# Shaping a minibinder against the adhesin AFA-III

The surface covered by the binder was a patch of β-strands and neighbouring loops on AFA-III, an afimbrial adhesin of Escherichia coli. Facing it was a helical minibinder of 85 residues.

The target: HHHHHHGLVPRGSEECQVRVGDLTVAKTRGQLTDAAPIGPVTVQALGCNARQVALKADTDNFEQGKFFLISDNNRDKLYVNIRPMDNSAWTTDNGVFYKNDVGSWGGTIGIYVDGQQTNTPPGNYTLTLTGGYWAKDNKQGFTPSGTTGTTKLTVT

The starting binder: MSSSSSSEYKKKLEKLEKLLNEIEKILEEKREEIEELDEEEKESIKSFFSSFKLVYKMFEGDEDYSVSNLDSLREQLLVFKEYLN

Every structure and binding effect described here was computed, and none was observed in an experiment. Each candidate was built from the template, meaning the best design up to that point, and compared with it.

## 1. E40D and F80Q

We begin with a pair of changes. Binder E40, in helix 2, only grazed target N49 and V102 to S104, while F80, in helix 3, brushed target Q44. With E40D and F80Q in place, the binder was predicted to bind more readily, and this became the template.

D40 settled against target N49, G103 and S104, hydrogen-bonding to the backbone and side chain of S104. Q80 hydrogen-bonded to target Q44. Both residues plausibly suited their polar surroundings, so we cannot divide the credit.

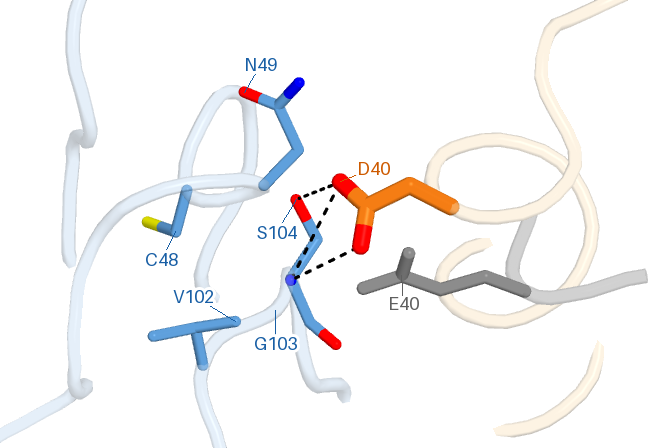
E40D beside target N49, G103 and S104, with the old side chain gray, the new one orange and target residues blue. Only one of the repeated predictions is pictured each time, with dashes for its possible hydrogen bonds; the text goes by what most predictions agree on, which may be fewer bonds.

## 2. N69S

Binder N69, in helix 3, lay against target L23 and T24 and hydrogen-bonded to the T24 backbone. The predicted effect of N69S, judged against the template, was neutral, and the template stayed.

Serine gave up the packing but kept the hydrogen bond, and binder S72 gained contact with target D22. A small polar group apparently sufficed.

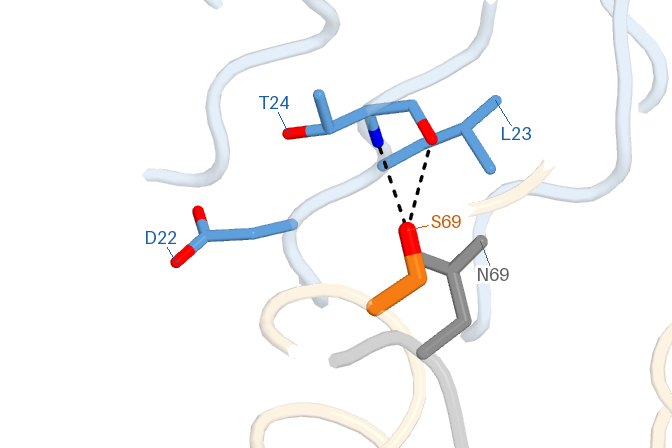
N69S beside target D22, L23 and T24.

## 3. S44D and F59M

In helix 2, binder S44 rested on target S104, and F59 on target P40. What S44D and F59M did, basically, was reduce predicted binding, so neither was kept.

D44 hydrogen-bonded to the target's S104 backbone and touched W105, but M59 found no stable partner. The pose moved, and binder D40 lost its own bond to that backbone. Either competition between the aspartates or the missing ring could have been responsible.

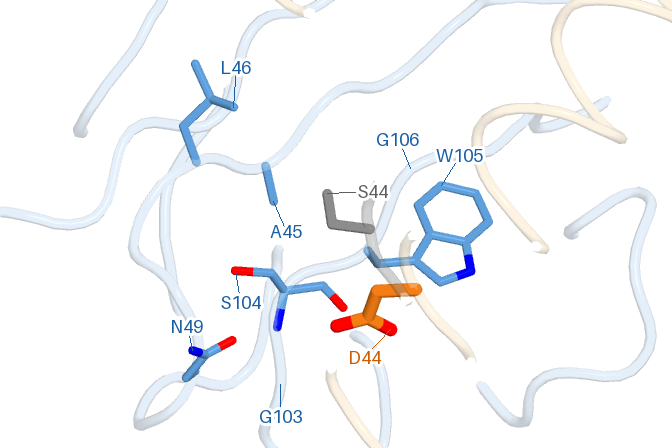
S44D among target residues including S104, W105 and G106.

## 4. F59I

Here binder F59, with its ring on target P40, was changed alone. Carrying F59I, the binder was expected to bind less readily, and the change was dropped.

Isoleucine made no lasting target contact, and binder Y65 lost its hold on target I38 and G39. Aromatic faces stack well against proline, and a shorter, branched side chain probably could not do that job.

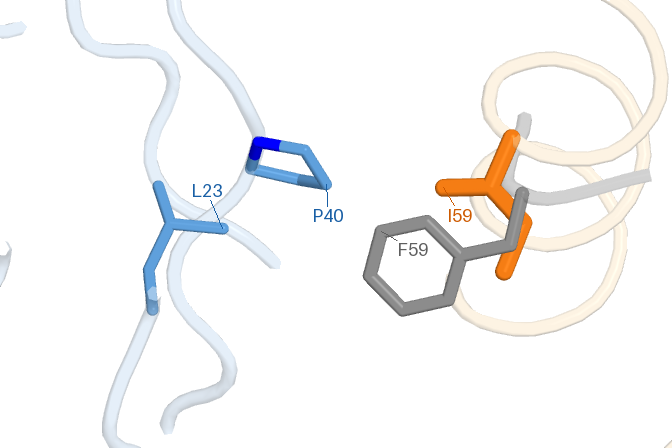
F59I with target L23 and P40.

## 5. F52Y

Binder F52, in helix 2, sat against target T42. The effect of F52Y on computed binding was neutral, leaving the template unchanged.

Tyrosine only skimmed target Q44, while binder V55 picked up contact with T42. That exchange may explain why little changed overall.

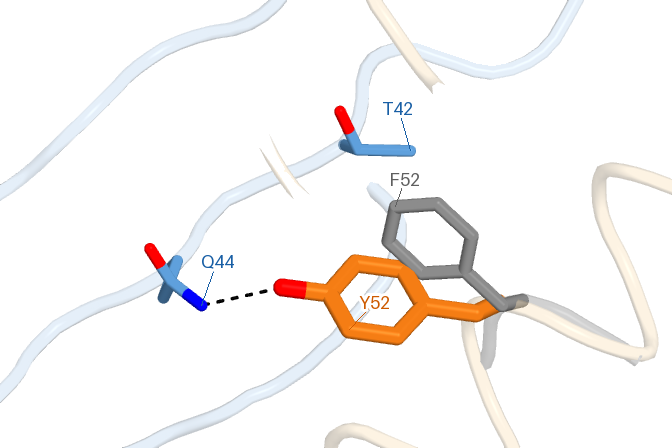
F52Y near target T42 and Q44.

## 6. L54K

Binder L54, also in helix 2, had only a glancing contact with target M85. In essence, L54K left predicted binding as it was, and it was not adopted.

Lysine had no persistent partner on the target. This position probably lay far enough toward the rim to leave a charge in water.

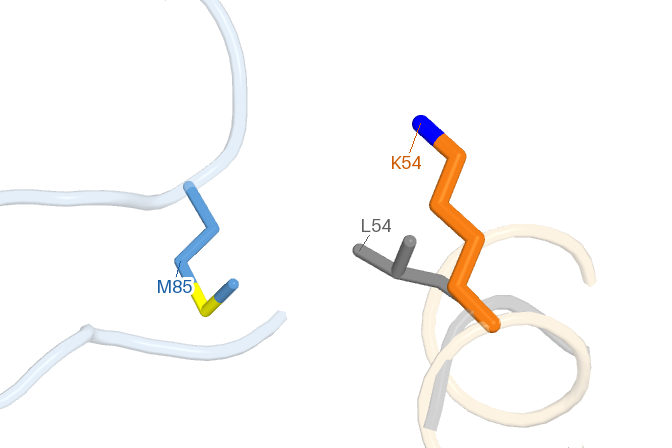
L54K near target M85.

## 7. E41D

Binder E41, early in helix 2, hardly reached target V9. With E41D, the binder was predicted to bind more readily, giving us a new template.

D41 nestled against target L46 and hydrogen-bonded to S104 and the G47 backbone. The pose shifted, bringing binder S44 onto target W105 and F48 onto T42, while some contacts around binder M58 to Y65 were lost. Removing one methylene apparently put the carboxylate where the loops could meet it.

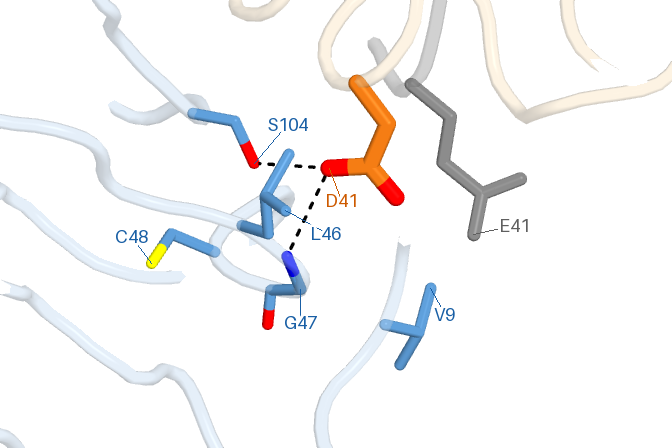
E41D with target V9, L46, G47 and S104.

## 8. I34R

Binder I34, in helix 1, leaned on target L8. The predicted effect of I34R, relative to the template, was a large reduction, and it was discarded.

The complex could not be modelled with confidence, so there were no new contacts to interpret. A long, charged side chain may have disturbed either this hydrophobic contact or the binder's own helix packing.

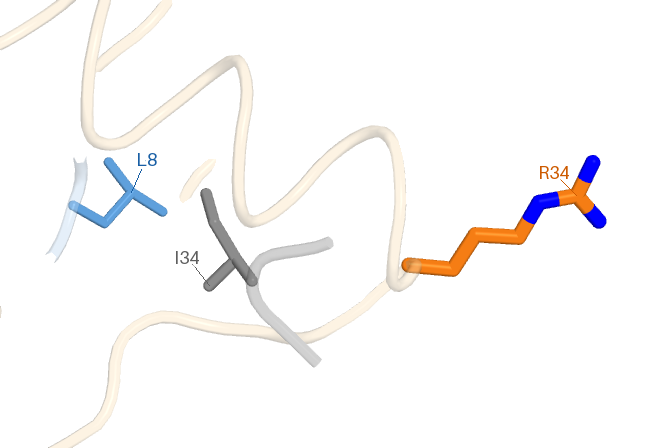
I34R near target L8, with the variant laid onto the earlier design's pose.

## 9. N85Q

N85, the binder's C-terminal residue, brushed H4 and H6 in the target's histidine tag. What N85Q did was boost predicted binding, and it joined the template.

Glutamine likewise just grazed the tag, at H5 and H6. Elsewhere, binder S68 gained contact with target V25, and L84 lost contact with target L8. These small differences did not explain the gain.

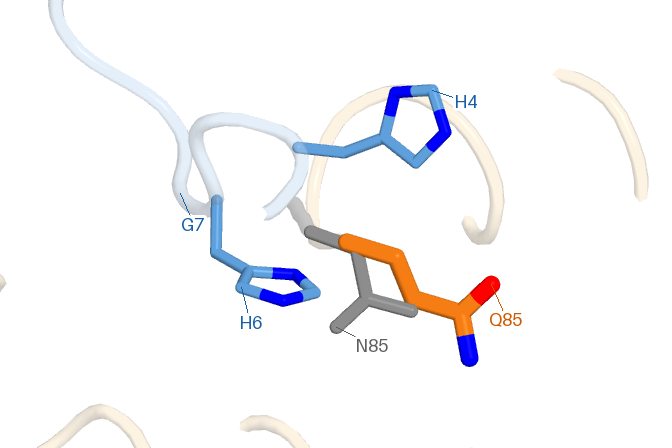
N85Q near target H4, H6 and G7.

## 10. F48M

Binder F48, midway along helix 2, covered target T42, V43, Q44, G106 and G107, and its backbone hydrogen-bonded to that of G106. With F48M, the binder was expected to bind far less readily, so phenylalanine stayed.

Methionine touched only target Q44, L46 and G106. The pose moved, and binder D40 and D41 both lost contacts. Glycines leave a strand's backbone exposed, and a broad ring probably covered that flat floor better than a flexible chain could.

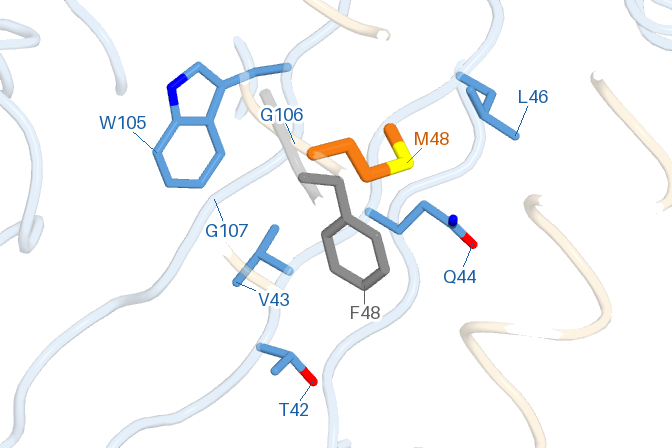
F48M over target T42, V43, Q44, G106 and G107.

## 11. D40Q and Q80A

Binder D40 touched target N49 and G103 and hydrogen-bonded to S104, whereas Q80 by now only brushed target Q44. The joint effect of D40Q and Q80A was a reduction in computed binding, and both were set aside.

Q40 retained only the G103 contact, and A80 remained marginal. The pose shifted, pulling binder D41 off target L46 and G47. Losing the aspartate's hydrogen bonds seemed the likelier cause, although neither change was tested alone.

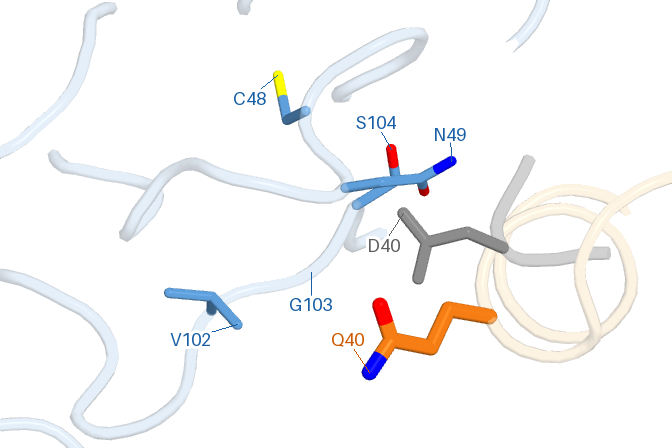
D40Q beside target N49, G103 and S104.

## 12. S47H

Binder S47, in helix 2, hydrogen-bonded to the backbone of target G106. S47H essentially left predicted binding where it was, and the template stood.

Histidine kept that bond, added one to target D86, and rested on D86 and W105. Binder F48, however, lost contact with target G107, which may have offset the additions.

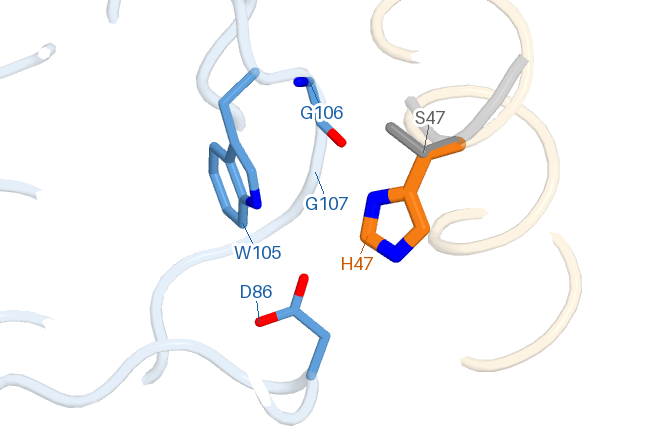
S47H with target D86, W105, G106 and G107.

## 13. F52K and L84F

Binder F52 lay on target T42, while L84, at the end of helix 3, skimmed target H6 and L8. Given F52K and L84F, the binder was predicted to bind far less readily, and neither went forward.

K52 still touched T42, and F84 barely reached L8. Binder F48, though, lost its backbone bond to target G106 and its contact with G107. A charge one helical turn from F48 may have unsettled it, but the added bulk at 84 could also have contributed.

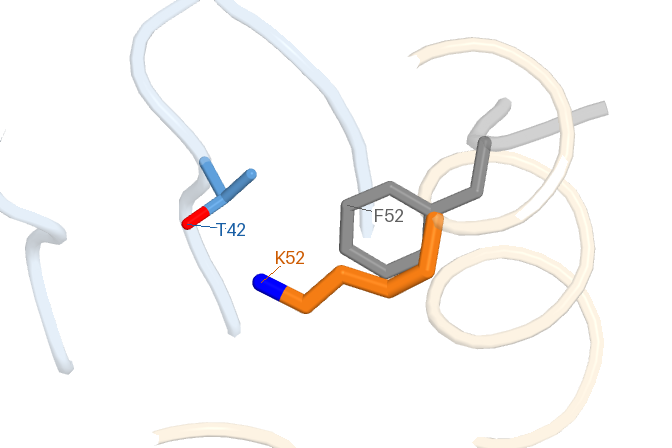
F52K beside target T42.

## 14. S44A and F52L

Binder S44 rested on target S104 and W105, with hydrogen bonds to target Q44, A45, W105 and G106. F52 still lay on target T42. The predicted effect of S44A and F52L, against the template, was an improvement, and both were carried forward.

A44 kept the packing without the hydrogen bonds, and L52 only lightly touched target T42 and T108. Binder D64 gained contact with target A36. Alanine's preference for helices might have helped, but the contacts offered no clear explanation, and the two changes could not be separated.

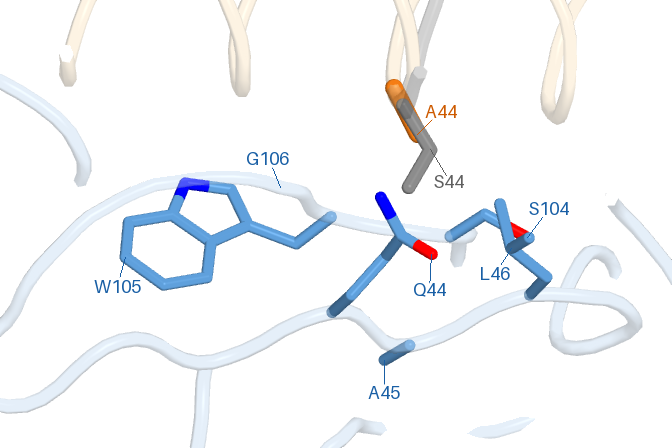
S44A among target Q44, A45, S104, W105 and G106.

## 15. F59Y and L84I

Binder F59 sat on target P40, and L84 on target L8. Together, F59Y and L84I left predicted binding much as before, so the template was retained.

Y59 stayed on the proline, consistent with that site favoring an aromatic ring. I84 made only slight contact with L8, and binder D64 and Y65 lost contact with target A36 and P37, respectively, at little apparent net cost.

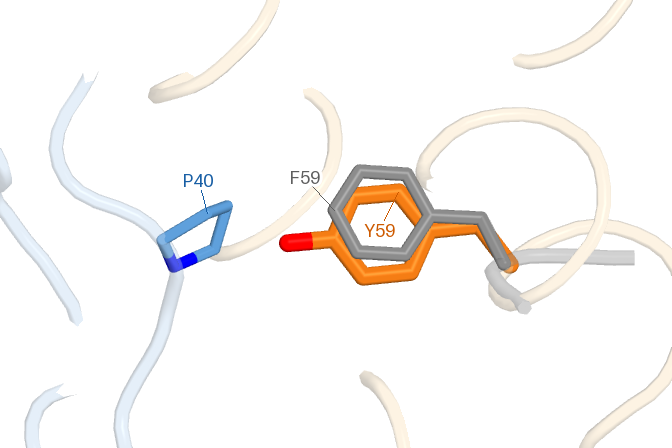
F59Y against target P40.

## The resulting design

The best design was candidate 14, carrying E40D, E41D, S44A, F52L, F80Q and N85Q. Its predicted binding was far better than that of the starting binder, and its interface was modelled with confidence.

Its sequence: MSSSSSSEYKKKLEKLEKLLNEIEKILEEKREEIEELDEDDKEAIKSFFSSLKLVYKMFEGDEDYSVSNLDSLREQLLVQKEYLQ

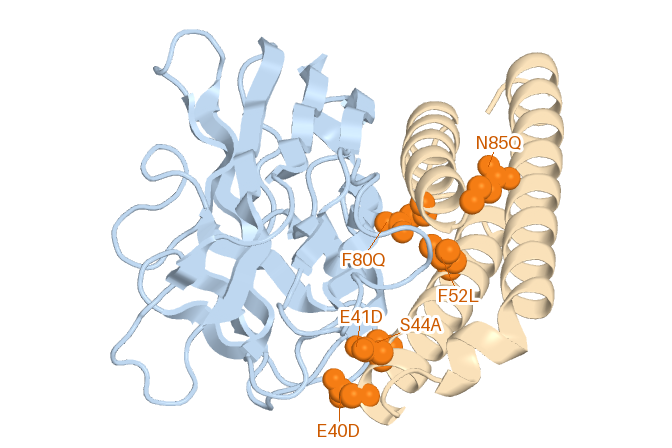
The final complex, with the target pale blue, the binder pale orange and side chains that differ from the start as orange spheres.

## What this target wants from a binder

The predictions favored an interface carried largely by helix 2. At one end, short aspartates at binder positions 40 and 41 met the target's loops at G47, N49 and S104. In the middle, F48 covered the flat strand surface around T42, Q44 and G106, flanked by hydrogen bonds from binder S47 and S51. At the far end, an aromatic ring at 59 lay on target P40. Helix 3 added polar contacts through S68, N69, S72 and Q76.

Alanine at binder position 44 and leucine at 52 were favored as a pair, while 47, 54 and 69 each tolerated the substitution tried. The predictions argued against methionine at 48, non-aromatic residues at 59, arginine at 34 and, less certainly, longer side chains at 40 and lysine at 52.

Binder I34 favored its hydrophobic partner, target L8, but that residue appeared to belong to the linker after the histidine tag, so the contact might not exist on the native adhesin.